# Substitutions in a minibinder against bacterial CutA

The site on CutA, a bacterial divalent-cation tolerance protein, poses a problem of mixed chemistry. Valine, isoleucine, methionine and proline side chains lie among charged ones, across helices and neighbouring loops. A binder has to cover the nonpolar surface without leaving the nearby polar groups short of water or partners.

Target sequence: MTGINIVLTTCPSTEVAESIARKLVDEKLAACVNIISSVQSIYKWKGEVCAESECLLLIKTSVDRTEELKRMICEIHPYELPEVVVLNSTDGLKEYFEWVNNSVKREV

Starting minibinder, 71 residues: SLLRRLYDVIFDAYITYRDYRRAEEKDPAVAAALEAAHTYLVSALEASGINDKTLKRMIERLKRKLEAVRQ

Modelled complex:
């Protein structure tokens, strides 16, 4: 039990992706966000295969903060129905997970 | 940068709008603050010449949210 989740979401541009990432870190909802630019999203919509260039955000947070993080993403994201996927971590470097956990602790 | 700051403003406006919609009593001071934020965003974008497609769409979405509240 790591106590850490990785949350994935996609954004239409690096500008909004960076702004979202900074907001999440500033609000202590994420310890770190990796931004992977130039991701091609291929999907079928209304019978057509579509391709879009997007950015993928890899968001590291605690299990305890994940619900608030998801709500924040849904609220500020430029899409009305954003891609938001939560991955539970099963193992990793304990000291790194402690750093993540401490970085997102709520202020009382 | 100015663009980052404008994103911060629109994010905060979206969050404030959510809280306003969820409140049992609608505080008119909060509604006025949201109207002022929208006005500021439009003016700042125009004065700066920033041409960010995503931000423009988000500002327009805020306008629609505010129009729905006034209905």
């Amino acid at each position: 039990m790591t106590g850490i989740n990785i949350v994935l979401t996609t954004c239409p541009s690096t500008e909004v992706a960076e702004s979202i990432a900074r907001k999440l870190v500033d609000e202590k909802l994420a310890a770190c966000v990796n931004i992977i630019s130039s991701v091609q999203s291929i999907y079928k919509w209304k019978g057509e295969v579509c391709a879009e260039s997007e950015c993928l955000l890899l968001i590291k947070t605690s299990v305890d903060r994940t619900e608030e993080l998801k709500r924040m993403i849904c609220e500020i994201h430029p899409y009305e129905l954003p891609e938001v996927v939560v991955l539970n971590s099963t193992d990793g470097l304990k000291e790194y997970f402690e750093w993540v956990n401490n970085s997102v602790k709520r202020e009382v | 940068s100015l663009l980052r700051r404008l994103y911060d403003v629109i994010f905060d406006a979206y969050i404030t709008y959510r809280d306003y919609r969820r409140a049992e009593e609608k505080d008119p001071a909060v509604a006025a603050a949201l109207e002022a934020a929208h006005t500021y965003l439009v003016s700042a974008l125009e004065a700066s010449g920033i041409n960010d497609k995503t931000l423009k769409r988000m500002i327009e979405r805020l306008k629609r949210k505010l129009e729905a509240v006034r209905q």

All structures and binding effects here are model predictions, and experiments might show something different.

At the start, the binder's first helix lay against the target's helical residues, while its third helix reached the loop around target P78. Each step was made on the best design so far and compared with it, and substitutions were carried forward only where stated.

## Step 1: R18H

R18H was predicted to bind much worse. The arginine, in the binder's first helix, had packed against target E75. Histidine is shorter and mostly neutral, so it may have held that acidic edge less well, but the variant could not be placed reliably enough to check.

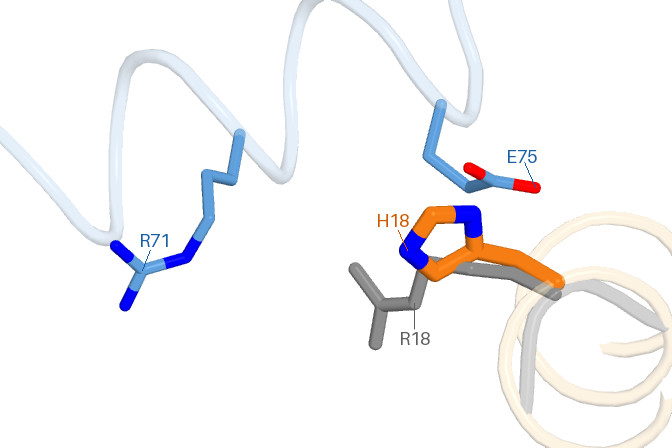
R18H overlaid on the earlier pose near target R71 and E75, with the old side chain gray, the new one orange and target residues blue. Each close-up shows one of several predicted models, with close polar atoms joined by dashes; only those that persist from model to model count as bonds in the text.

## Step 2: L3N, F11M, D52E

With L3N, F11M and D52E together, the modelled interface deteriorated sharply. Binder L3 had rested on target E15, F11 had covered target S19, I20, K23 and I76, and the binder's loop residue D52 had sat near the like charge of E15. No dependable pose emerged, and the loss could not be assigned to any one substitution.

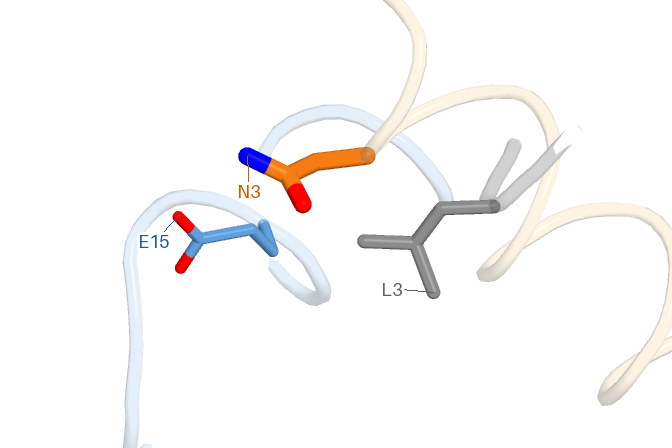
L3N overlaid on the earlier pose beside target E15.

## Step 3: I15Q

Predicted binding was far weaker with I15Q. Binder I15 had packed on target M72 and I76, both nonpolar. An amide is plausibly a poor partner for them, although the variant's position was too uncertain to reveal new contacts.

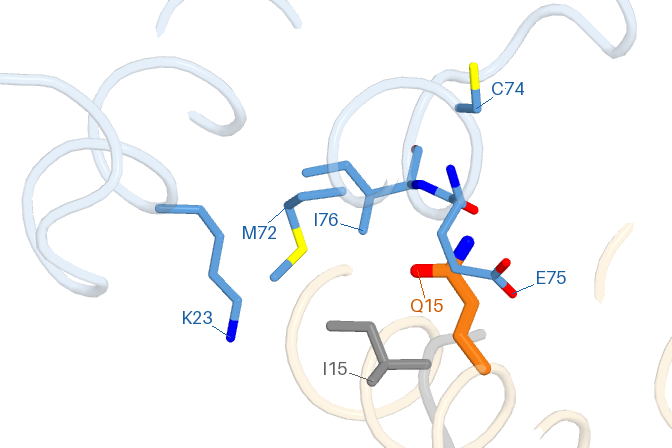
I15Q overlaid on the earlier pose near target K23, M72 and I76.

## Step 4: F11I

F11I made the modelled interaction much stronger and was carried forward. Isoleucine touched the same target residues as phenylalanine had: S19, I20, K23 and I76. Around it, binder D8 gained a hydrogen bond to target S19, binder I15 reached K23, and binder D52 no longer sat close to target E15.

The smaller branched side chain may have let the first helix settle more closely. The gain came despite lost packing of binder Y7 on target S19 and binder T54 on target V16, and a new like-charge approach between binder R22 and target R71.

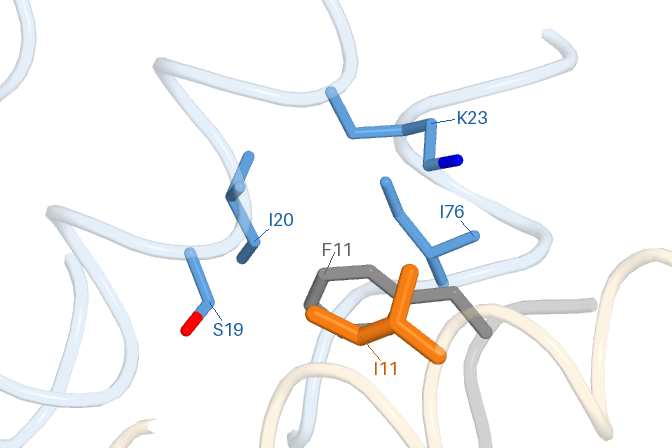
F11I among target S19, I20, K23 and I76.

## Step 5: I11Q

I11Q was predicted to destabilize the complex greatly. Glutamine formed a hydrogen bond to target S19 and still touched I76, but gave up I20 and K23, while binder Y14 lost its contact with target I76. The new bond apparently could not repay the lost nonpolar packing.

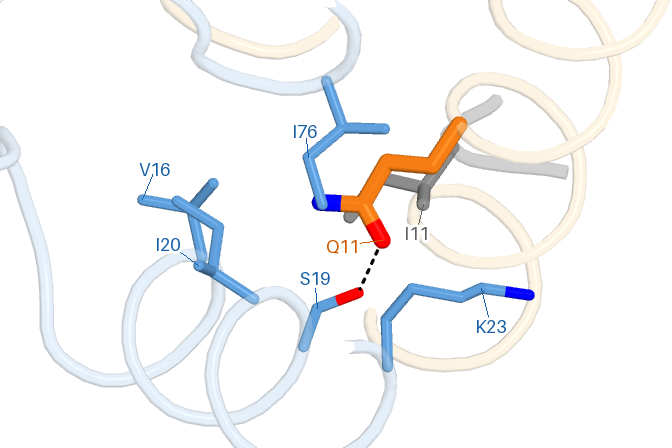
I11Q with target V16, S19, I20, K23 and I76.

## Step 6: Y14A

The Y14A variant was predicted to bind worse. The tyrosine in the first helix had been lying on target I76, whereas alanine only grazed E75. Binder I11 also lost target I20. New contacts, including a salt bridge from binder R18 to target E68, did not seem to make up for the missing ring.

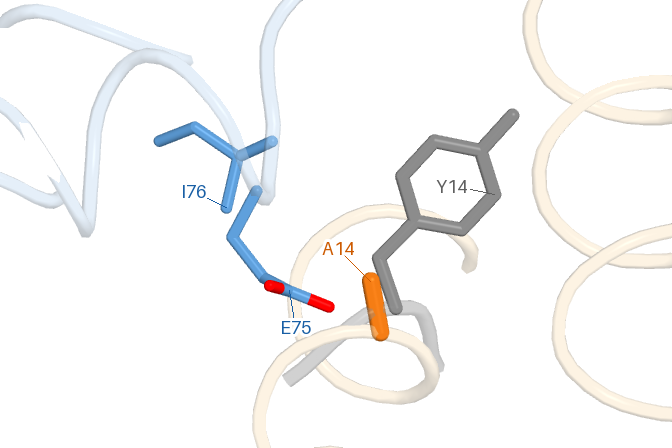
Y14A beside target E75 and I76.

## Step 7: Y7N

Y7N weakened the modelled interaction severely. Binder Y7 had covered target E15 and V16, while asparagine only brushed these and S19. A short polar side chain probably offered too little surface to shield the valine.

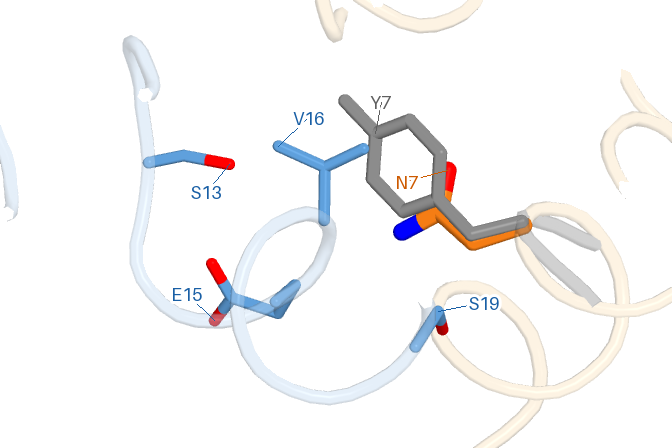
Y7N near target S13, E15, V16 and S19.

## Step 8: R18H

On the design carrying I11, R18H left predicted binding essentially unchanged and was not kept. Histidine packed on target E75 as arginine had, and binder R22 gained a salt bridge to that glutamate. The contrast with step 1 suggests that a better fit at binder position 11 made the arginine dispensable.

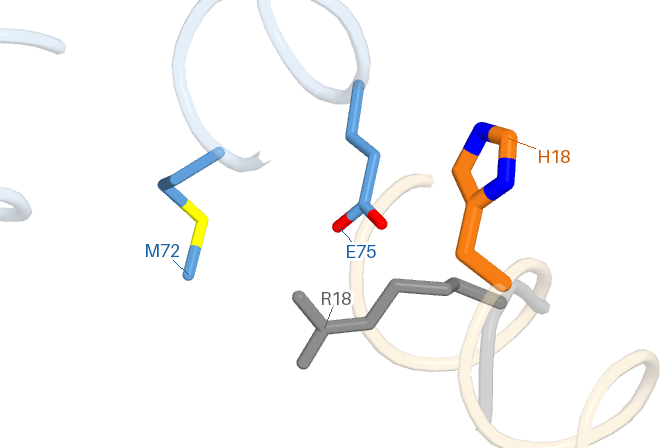
R18H beside target M72 and E75.

## Step 9: D12E, Y14H, R21G

The modelled interface deteriorated greatly with D12E, Y14H and R21G. Binder E12 kept the salt bridge to target K23, H14 packed on target E75 and I76, and G21 lost only a faint touch on E75. These contacts did not explain the loss. Glycine may have loosened the first helix, or histidine covered I76 less well, but neither was tested alone.

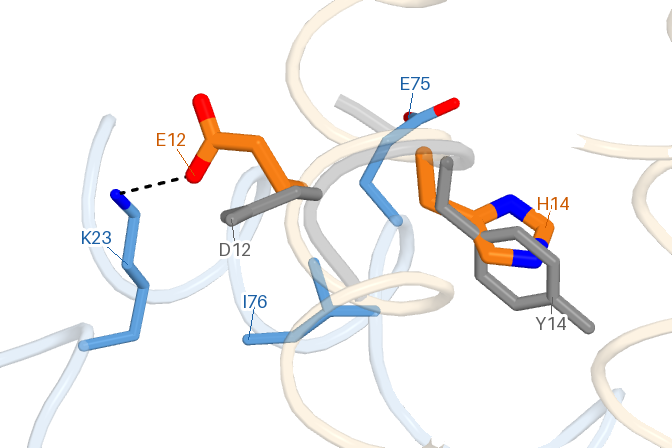
Y14H and D12E with target K23, E75 and I76.

## Step 10: Y14A, I15Q, R18H

Combining Y14A, I15Q and R18H gave much weaker predicted binding. Binder A14 still touched target I76. Q15 left I76 and formed hydrogen bonds to target K23 and E27, while H18 formed one to target E68. As in step 5, added polar contacts accompanied a poorer result, perhaps because they replaced nonpolar cover, though the individual effects could not be separated.

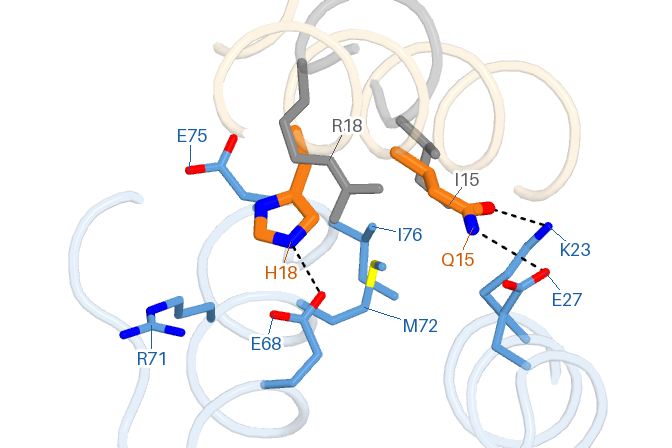
I15Q and R18H with target K23, E27, E68, M72, E75 and I76.

## Step 11: K65Q

K65Q made no appreciable difference to the modelled interaction and was set aside. The lysine, in the binder's third helix, had only skimmed target E75, and glutamine made no lasting contact. There was probably little to lose.

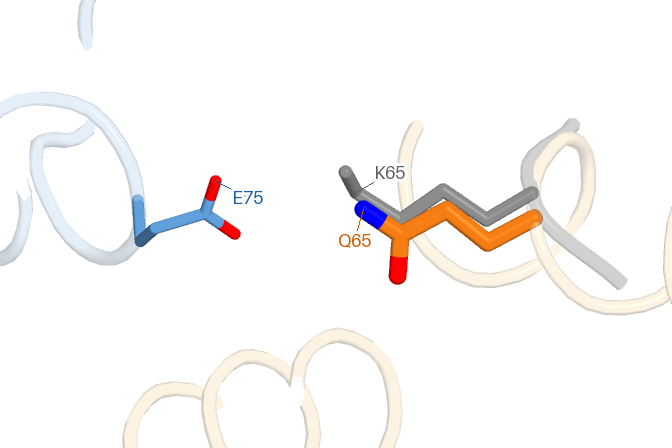
K65Q near target E75.

## Step 12: D12Y, I15F, R61N

D12Y, I15F and R61N together were predicted to bind far worse. Binder Y12 gave up the salt bridge to target K23. N61 lost the arginine's hydrogen bond to the backbone of target H77 and its packing on E80. F15 kept the isoleucine's partners and added target E27 and L29. Either the lost polar anchors or crowding by the ring could have been responsible.

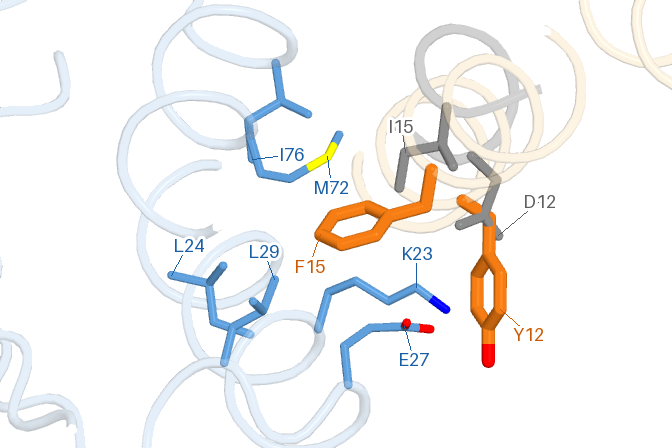
I15F and D12Y with target K23, E27, L29, M72 and I76.

## Step 13: V69I

Predicted binding stayed about the same with V69I, which was not retained. Neither side chain at this position near the end of the third helix made steady contact with CutA, so the extra carbon presumably had nothing there to act on.

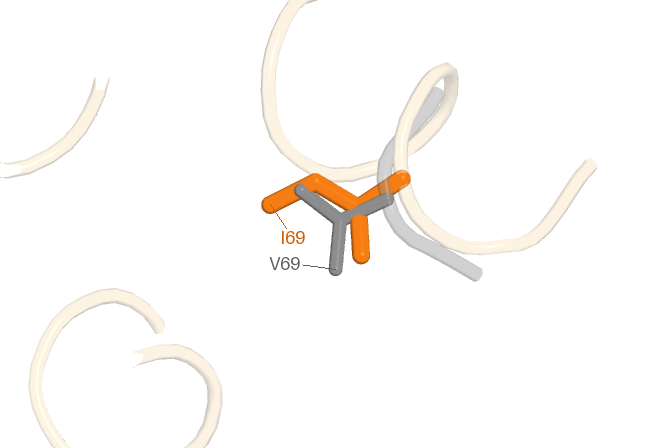
V69I, with no target residue close enough to be drawn.

## Step 14: R18H, D19E, K65Q

The modelled interface improved with R18H, D19E and K65Q, and all three were carried forward. Binder H18 retained the packing on target E75, and binder R22 again formed a salt bridge with it. Binder E19 and Q65 had no steady partner on the target.

R18H and K65Q had each been neutral on this background, and the same salt bridge had appeared in step 8, so the contacts did not account for the gain. Glutamate favors helices more than aspartate does, which may have helped, but D19E was never isolated.

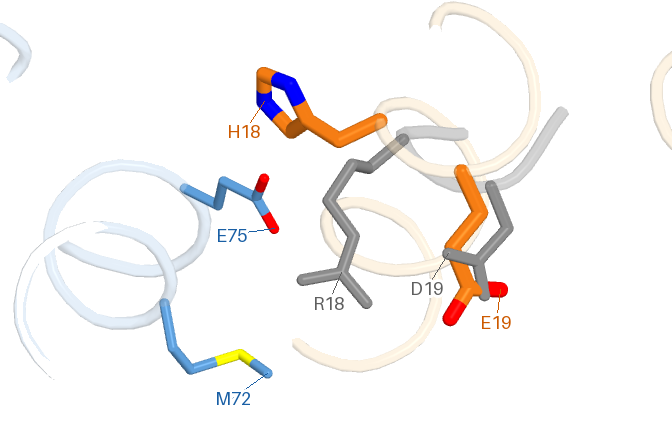
R18H and D19E near target M72 and E75.

## Step 15: Y7H, D8E, R64W

Y7H, D8E and R64W were predicted to destabilize the complex substantially. Binder H7 still packed on target E15 and V16, but E8 lost the aspartate's hydrogen bond to target S19, and binder R4 lost its backbone hydrogen bond with S19. In the third helix, W64 gave up the salt bridge to target E80. Polar contacts thus failed on both helices, and any of these losses may have mattered.

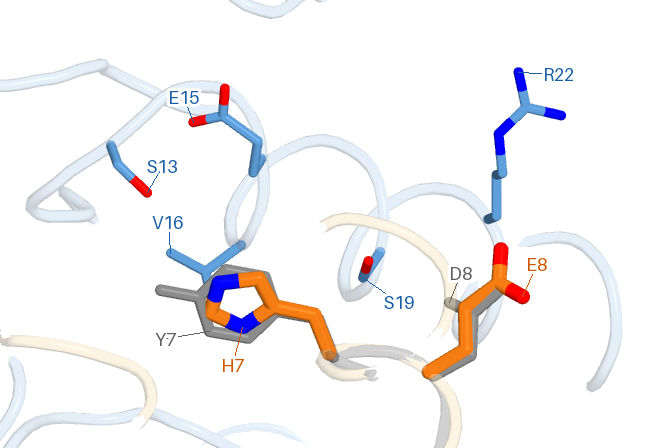
Y7H and D8E near target E15, V16, S19 and R22.

## Step 16: M58Y

The modelled interaction got weaker with M58Y. Methionine in the third helix had packed on target P78. Tyrosine kept that contact, added target V16 and H77, and formed a hydrogen bond to the backbone of I76. However, binder R4 lost its backbone bond with target S19, hinting that the rigid ring shifted the first helix.

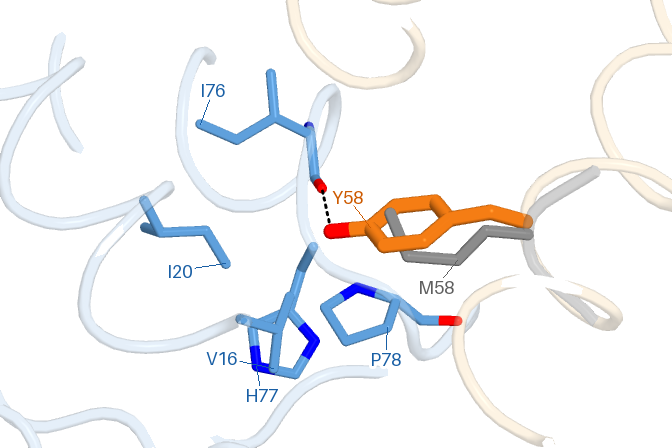
M58Y among target V16, I20, I76, H77 and P78.

## Step 17: L3F, Y14I, R61V

Predicted binding fell steeply with L3F, Y14I and R61V. Binder F3 hardly reached target E15, I14 kept target I76 but lost E75, and V61 lost both H77 and E80 on the target loop. Valine cannot donate a side-chain hydrogen bond, a plausible cost, but all three positions had lost contact.

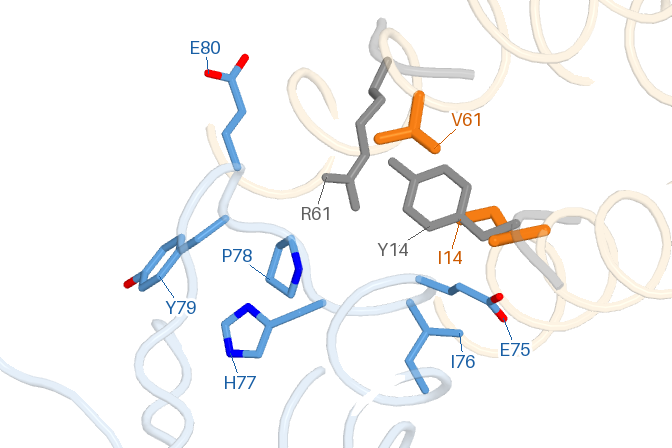
R61V and Y14I along target E75, I76, H77, P78, Y79 and E80.

## Step 18: Y14S

With Y14S, the design was predicted to bind much worse. Tyrosine had spanned target E75 and I76, and serine made only glancing contact with either. Taken with step 6, this suggested that the position needed bulk, which a hydroxyl alone could not supply.

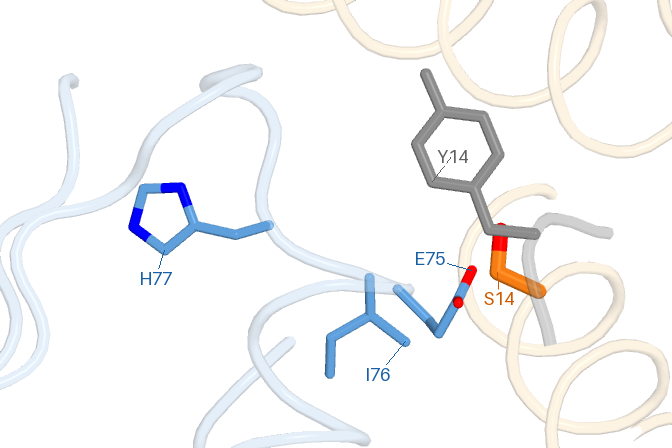
Y14S beside target E75, I76 and H77.

## Step 19: L3M, Y7R, I15L

L3M, Y7R and I15L made the modelled interaction far weaker. Binder M3 lost target E15, while R7 and L15 kept their predecessors' partners. Binder R4 lost its salt bridge to target E18, and both R4 and D8 lost their hydrogen bonds with target S19. Binder R61 gained backbone bonds along the target, but these apparently did not offset the loosened start of the first helix.

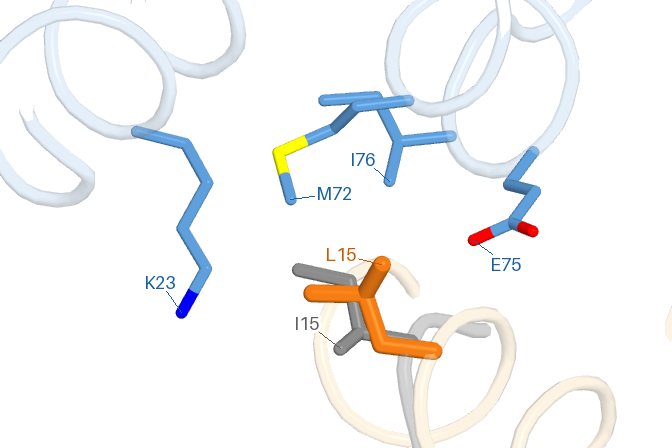
I15L with target K23, M72, E75 and I76.

## The resulting design

The best design overall came from step 14 and carried F11I, R18H, D19E and K65Q. It was predicted to bind far better than the starting design, with a confidently modelled interface.

Final sequence: SLLRRLYDVIIDAYITYHEYRRAEEKDPAVAAALEAAHTYLVSALEASGINDKTLKRMIERLKRQLEAVRQ

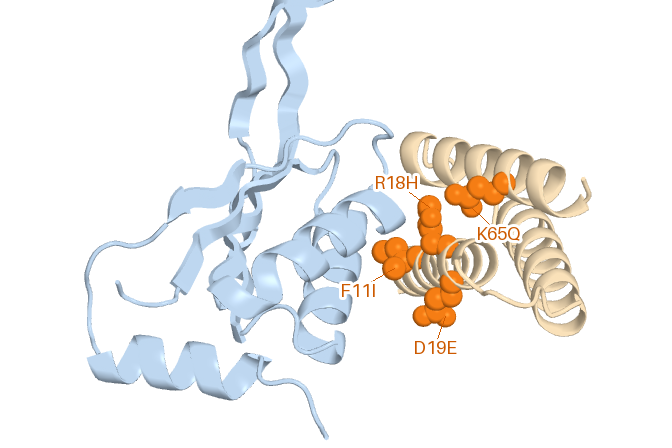
The whole final complex, with the target pale blue, the binder pale orange and side chains that differ from the start as orange spheres.

## What CutA wants from a binder

The predictions favor a nonpolar stripe along the binder's first helix. Position 11 did best with compact, branched isoleucine against target I20 and I76, ahead of phenylalanine and glutamine. Isoleucine at 15 suited target M72 and I76, and broad tyrosine rings at 7 and 14 covered target E15 and V16, and E75 and I76, respectively. On the third helix, flexible methionine at 58 was preferred to tyrosine against target P78.

Around this stripe, the favored design paired binder R4 with target E18, D8 with S19, D12 with K23, R22 with E75, R61 with the H77 backbone and R64 with E80. None of these binder residues was substituted alone, so their individual worth is less certain. Binder positions 65 and 69 tolerated the changes tried, and 18 accepted histidine once I11 was present.

The predictions argue against small side chains at binder positions 7 and 14, glutamine at 11 and 15, and trading nonpolar packing for extra hydrogen bonds.